# Nanobody design against a Pandoraea DUF5076 domain-containing protein

Target sequence: MHECPIPDSVMYDEDAVEMLRVWTADQTMYCSMKIGMYQESKLLSEEAIWGVILADVARQVSTTLQQNYPRTDTDSLTLVRDHFLQELSTPTAIPSDSASQQHH

Starting nanobody, numbered sequentially along the chain: QVQLVETGGGLVQAGGSLRLSCAASGNIDSSYVMGWFRQAPGKQRELVAAITGGGTIYYADSVKGRFTISRDNTKGSVYLQMNSLKPEDTAVYYCAAENLYSPRSLETYWGRGTQVTVSS

All structures and binding effects described here are predicted by computation, and none has been measured in the laboratory.

## CDR2 and the CDR3 loop

Round 1 changes the nanobody's Tyr58 to Trp, Leu100 to Val and Arg104 to Thr. On the target, Tyr58 rests against Leu44 and Ala48, Leu100 against Ile49, and Arg104 against Val17; the backbone of Leu100 also hydrogen-bonds to target Tyr38. Predicted affinity falls. Trp58 finds no lasting partner, Val100 keeps the backbone bond but loses Ile49, and Thr104 only grazes the target. Lost nonpolar contact probably outweighs a new hydrogen bond from binder Tyr101 to target Asp56.

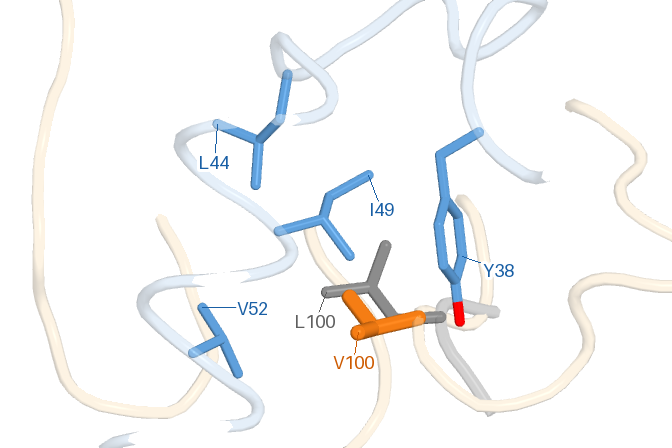
Leu100 to Val near target Tyr38, Leu44, Ile49 and Val52, with the old side chain gray, the new one orange and target residues blue. Throughout, dashed lines are the polar contacts of just the one model drawn; some don't hold up in repeat predictions, and the text doesn't count them.

Round 2 revisits those positions and their contacts with Tyr58 to Val, Leu100 to Ile and Arg104 to Lys. The calculation shows no clear preference, so the starting design remains the parent sequence. Ile100 keeps the backbone bond and reaches both Ile49 and Val52 on a target helix, while Lys104 lies against target Asp15 and Val17. Val58 merely brushes target Leu44.

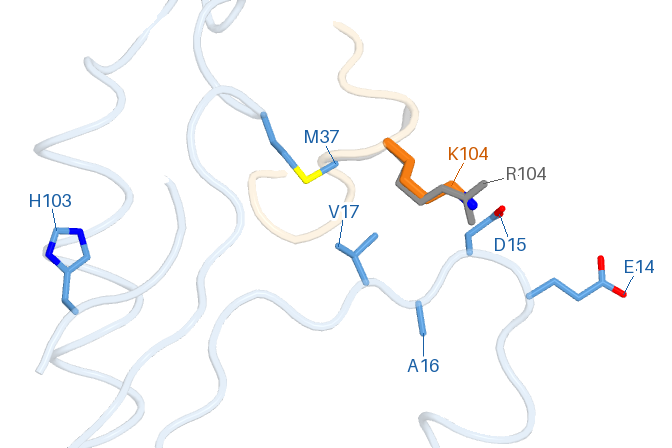
Arg104 to Lys beside target Glu14, Asp15 and Val17.

Round 3 tests only Leu100 to Ile and Arg104 to Lys, replacing the partners of target Ile49 and Val17. Predicted affinity holds level. Ile100 again adds target Val52, and Lys104 forms a salt bridge with target Asp15 and a hydrogen bond to the Glu14 backbone. Since the result is similar with Tyr or Val at 58, that aromatic ring seems dispensable.

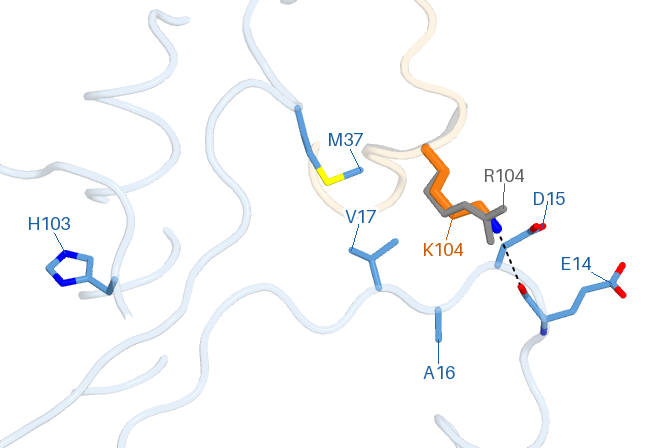
Arg104 to Lys with target Asp15 and the neighboring Glu14 and Val17.

## Around target Lys42, Leu43 and Leu44

Round 4 pairs Gly35 to Leu with Tyr58 to Phe. Gly35 sits at the edge of contact with target Leu43, and Tyr58 leans on target Leu44 and Ala48. The pair is strongly disfavored by the calculation, and no reliable binding arrangement emerges. Phe only removes a hydroxyl at a position that tolerates Val, so the likelier cause is Leu35 occupying space that Leu43 needs.

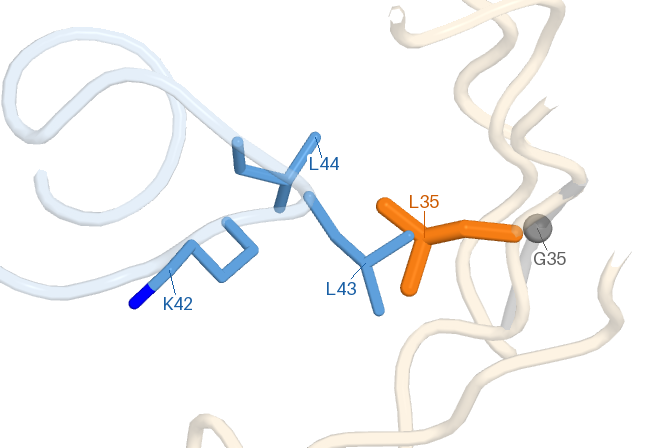
Gly35 to Leu, overlaid on the parent sequence's pose, near target Lys42, Leu43 and Leu44.

In round 5, Arg104 to Lys comes with Thr108 to Ser. The old residues contact target Val17 and Lys42, respectively. Predicted affinity drops. Lys104 makes the same bonds as in round 3, but Ser108 scarcely reaches Lys42. Losing the threonine methyl against the lysine's hydrocarbon stem is a plausible cost, although the mutation is not tested alone.

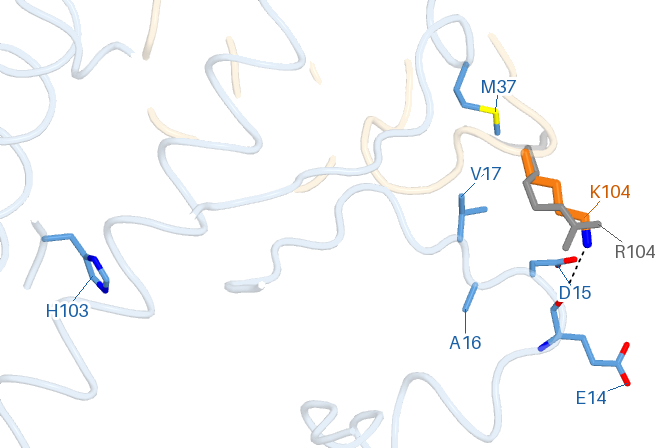
Arg104 to Lys near target Glu14, Asp15, Ala16 and Val17.

## The acidic loop and its CDR3 partners

Round 6 combines Tyr58 to Val, Leu100 to Ile and Ser102 to Arg. The first two replace residues lying on target Leu44, Ala48 and Ile49, whereas Ser102 has no regular partner. Predicted affinity rises, and all three mutations enter the parent sequence. Arg102 forms a salt bridge with target Asp13, Ile100 spans target Ile49 and Val52, and Val58 skims Leu44. A positive charge facing this acidic loop is the likely benefit, since the other two mutations appear in the neutral round 2, though that round also carries Lys104.

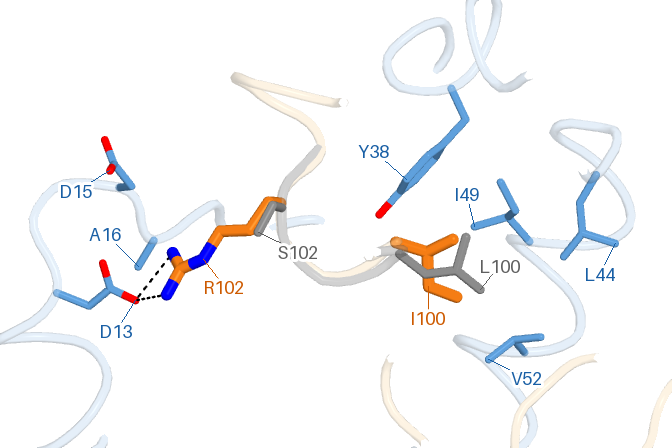
Leu100 to Ile and Ser102 to Arg, with target Asp13, Asp15, Tyr38, Ile49 and Val52.

Round 7 makes Val33 to Glu, Arg104 to Tyr and Thr108 to Trp. Val33 touches target Leu43 and Leu44, and Thr108 touches target Lys42. In this parent sequence, Arg104 bonds to target Asp15 and the Glu14 backbone as well as resting on Val17. The calculation disfavors the combination. Tyr104 lies on target Val17 and Met37 but gives up the polar bonds, and Glu33 loses Leu43. Trp108 reaches both Lys42 and Leu43, which apparently cannot offset removing a complementary charge and placing an acid beside a leucine.

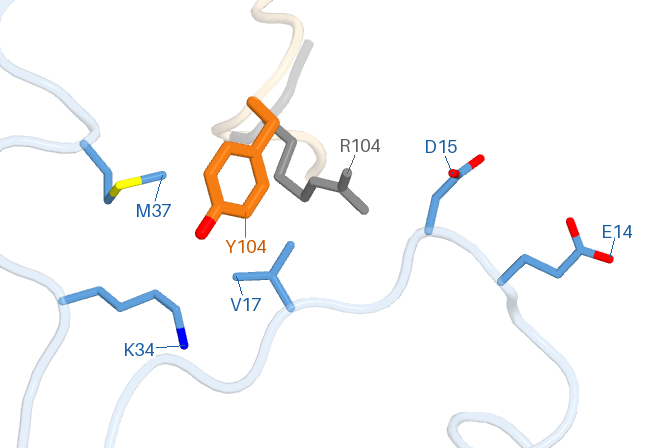
Arg104 to Tyr among target Glu14, Asp15, Val17 and Met37.

## The base of CDR3 and the CDR1 strand

Round 8 introduces Ala97 to Phe and Thr108 to Tyr. Ala97 has only marginal contact with target Leu43, while Thr108 meets target Lys42. Predicted affinity declines. Neither ring finds a new partner. Binder Glu98 gains a hydrogen bond to the Leu43 backbone, but Arg104 loses its bond to target Glu14, suggesting that the added bulk shifts CDR3.

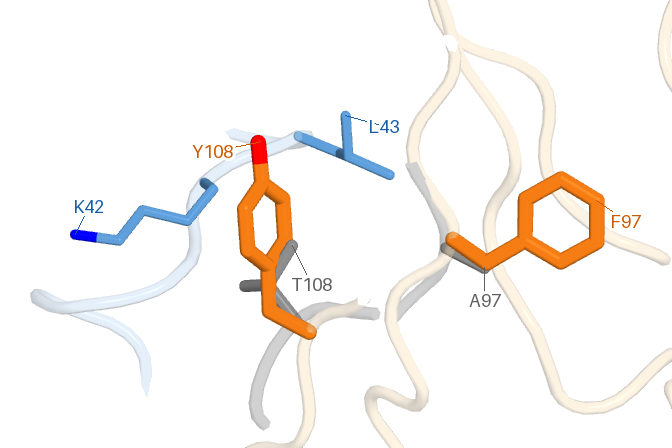
Thr108 to Tyr and Ala97 to Phe near target Lys42 and Leu43.

Round 9 changes Val33 to Ile and Gly35 to Glu. Val33 contacts target Leu43 and Leu44, and Gly35 just borders Leu43. Predicted affinity falls sharply, leaving no dependable model of the complex. Glu35 would put both bulk and charge beside a hydrophobic side chain. That would fit the crowding suspected in round 4, though Ile33 may contribute.

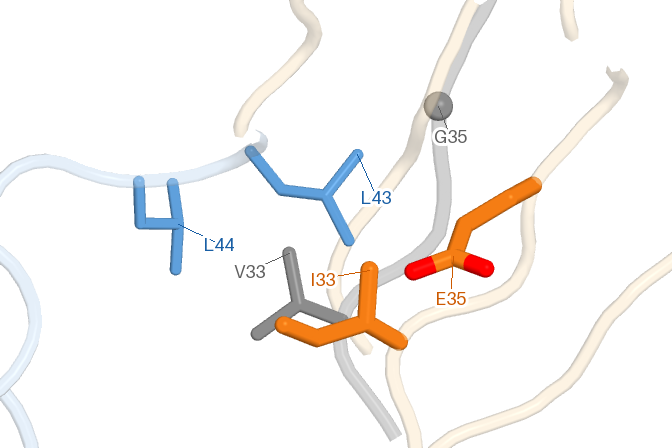
Val33 to Ile and Gly35 to Glu beside target Leu43 and Leu44.

Round 10 tries Glu98 to Arg and Pro103 to Thr. Glu98 hydrogen-bonds to target Ser41 and the Lys42 backbone and touches Leu43; Pro103 nestles against target Val17, Met37 and Tyr38. This variant is disfavored by the calculation. Arg98 keeps only the Leu43 contact, consistent with a side chain that cannot accept hydrogen bonds as a carboxylate does. Thr103 loses Val17, and the backbone bond to Tyr38 passes from binder residue 100 to 101, so the loop seems to slip.

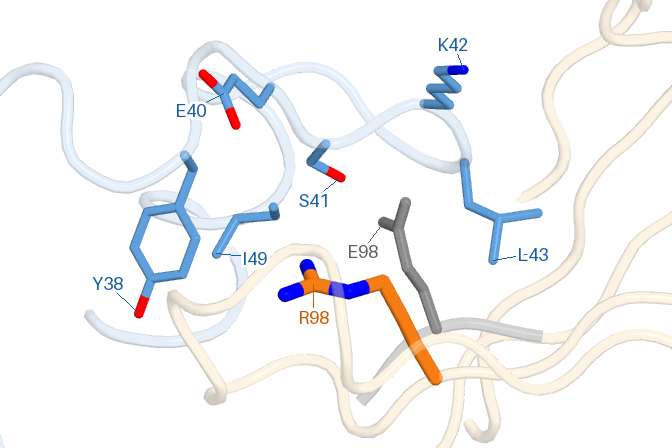
Glu98 to Arg near target Tyr38, Ser41, Lys42 and Leu43.

## The rim of the interface

Round 11 makes Ile57 to Ala and Glu107 to Lys, at positions with no consistent target contact. The calculation favors the pair, and both join the parent sequence. Neither new residue engages the target, although binder Val58 now settles against target Leu44. The contacts explain little here; a more positive nanobody may suit this acidic target.

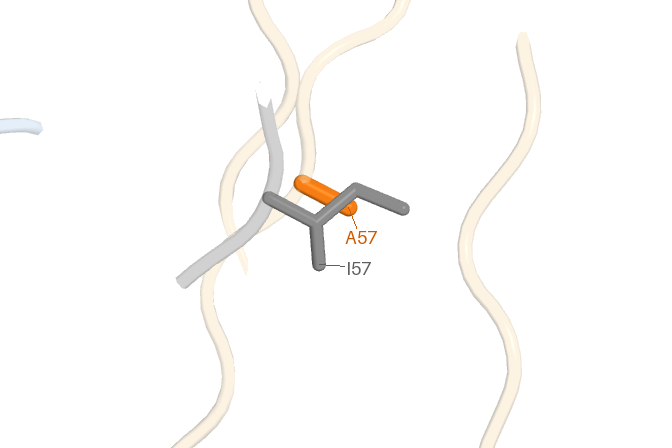
Ile57 to Ala, with no target residue close enough to be drawn.

Round 12 brings Tyr32 to Trp, Arg104 to Lys and Ser105 to Asn. Only Arg104 has a steady partner in the current model, target Val17. Predicted affinity is essentially unchanged, and the parent sequence stays. Lys104 trades Val17 for a salt bridge with target Asp15, while Trp32 and Asn105 remain out of contact. Either basic residue seems acceptable at 104.

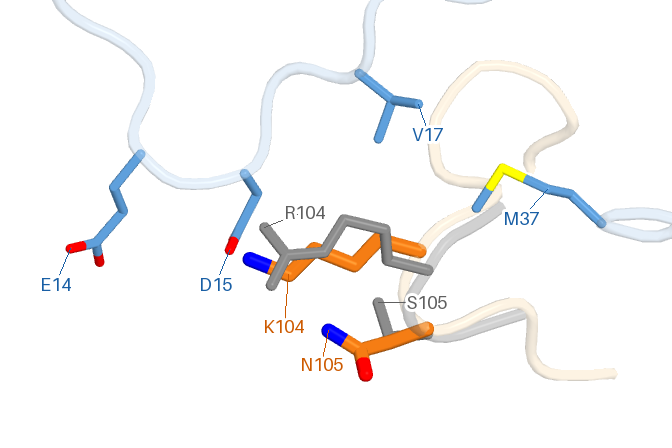
Arg104 to Lys and Ser105 to Asn near target Glu14, Asp15 and Val17.

Round 13 changes Asp29 to Asn and Tyr101 to Met. Asp29 has no regular contact, and Tyr101 grazes target Val52. Predicted affinity improves, and both mutations are carried forward. Neither new side chain holds a contact, but binder Thr52 now meets target Val52. Removing the ring may allow that approach, or shedding another negative charge may help; the round cannot separate the two.

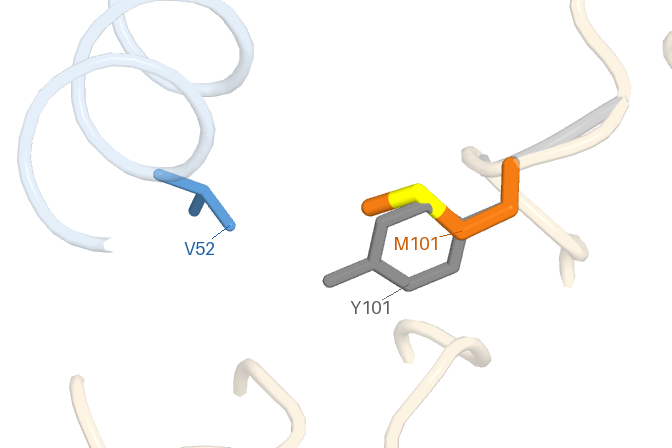
Tyr101 to Met near target Val52.

## The surfaces around target Tyr38 and Leu43

Round 14 combines Ala97 to Trp with Pro103 to Phe. Ala97 lies at the fringe of target Leu43, and Pro103 sits on target Val17, Met37 and Tyr38. Predicted affinity drops steeply. Phe103 keeps those partners and adds target Met19, while Trp97 still hardly reaches Leu43. However, the salt bridge from binder Arg102 to target Asp13 disappears, as do the contacts of binder Thr52 with target Val52 and binder Leu106 with Tyr38. Losing proline's rigidity, adding bulk at 97, or both may distort CDR3.

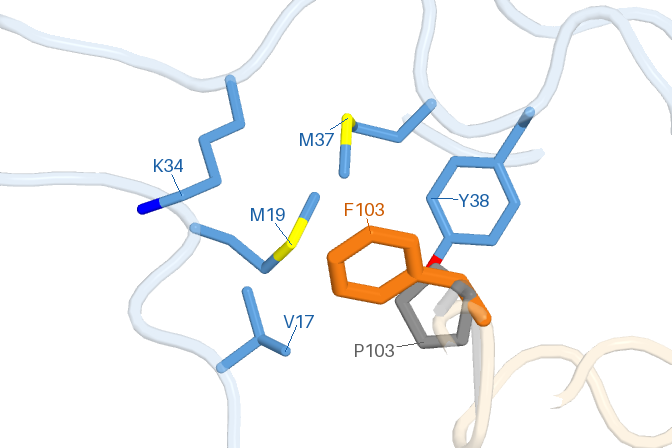
Pro103 to Phe among target Val17, Met19, Met37 and Tyr38.

Round 15 tests Gly35 to Ser and Leu106 to Trp. Gly35 borders target Leu43, and Leu106 rests on target Tyr38 and Ser41. The calculation prefers the parent sequence. Trp106 extends to target Glu40 and Ser35 presses on Leu43, but binder Ala50 loses its contact with that leucine. Even a small side chain at 35 may nudge Leu43 out of place, although Trp106 could share the cost.

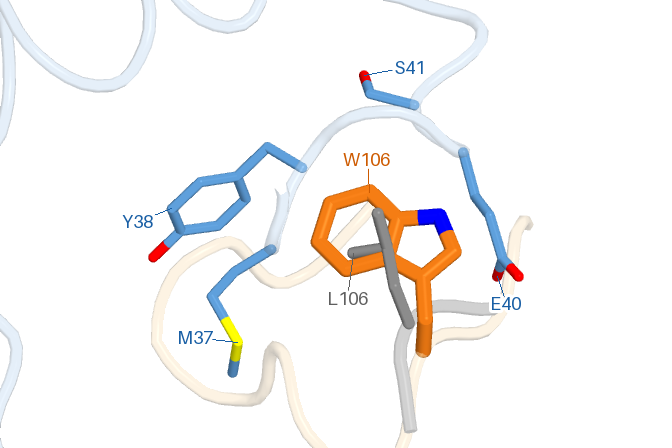
Leu106 to Trp beside target Tyr38, Glu40 and Ser41.

Round 16 pairs Gly35 to Pro with Ala50 to Gly. Both old residues face target Leu43, Gly35 only loosely. A large fall in predicted affinity follows. Pro35 contacts Leu43 and Gly50 does not. Binder Ala96 and Thr108 also pick up Leu43, while binder Phe37 loses target Lys42 and Val58 loses target Leu44. The target loop appears to be reseated, and proline may also disturb the nanobody's β-strand.

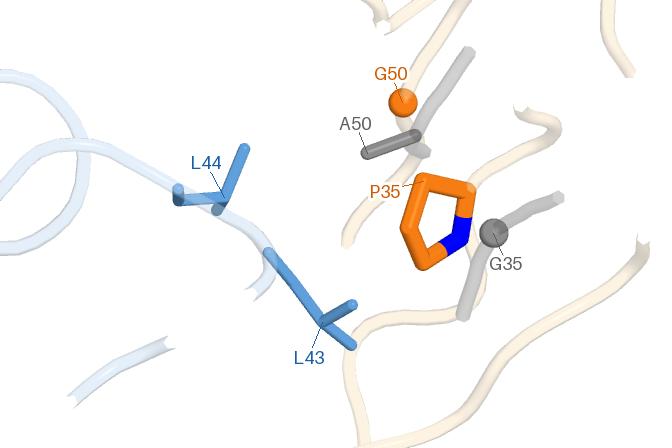
Gly35 to Pro and Ala50 to Gly near target Leu43 and Leu44.

## The interface as a whole

The best design comes from round 13 and carries Asn29, Ala57, Val58, Ile100, Met101, Arg102 and Lys107. Its interface is modelled with confidence, and its predicted affinity is far above that of the starting nanobody.

Best sequence: QVQLVETGGGLVQAGGSLRLSCAASGNINSSYVMGWFRQAPGKQRELVAAITGGGTAVYADSVKGRFTISRDNTKGSVYLQMNSLKPEDTAVYYCAAENIMRPRSLKTYWGRGTQVTVSS

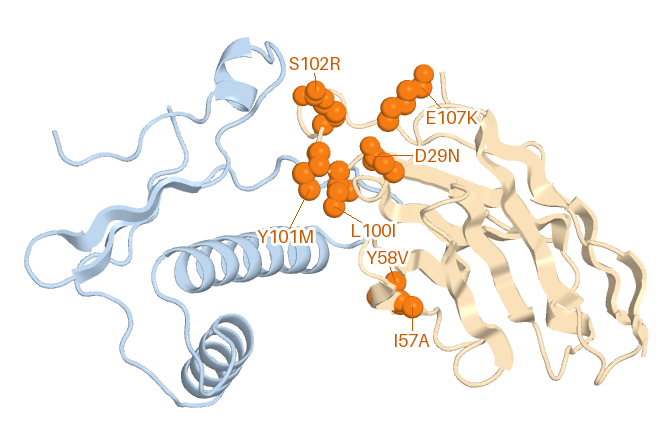
The final complex, with the target pale blue, the binder pale orange and side chains that differ from the start as orange spheres.

The predictions favor a hydrophobic cradle for target Leu43, formed by binder Val33, Phe37 and Ala50, with Gly35 leaving room and Val58 meeting target Leu44. Binder Glu98 supplies hydrogen-bond acceptors for target Ser41 and the Lys42 backbone. Ile or Leu at 100 covers target Ile49, and Ile also reaches Val52. Compact Pro103 suits the target's Val17, Met37 and Tyr38 patch, with Leu106 alongside. Facing target Asp13, Glu14 and Asp15, the calculation favors Arg at 102 and Arg or Lys at 104.

Designs are disfavored when they include any of the tested side chains at 35, aromatic bulk at 97, an acid at 33, an uncharged residue at 104, or a replacement for Glu98, Pro103 or Thr108. These mutations all come in combinations, so their individual costs remain inferences. Overall, the predictions favor complementary charge and a preserved CDR3 shape over extra contacts from larger rings.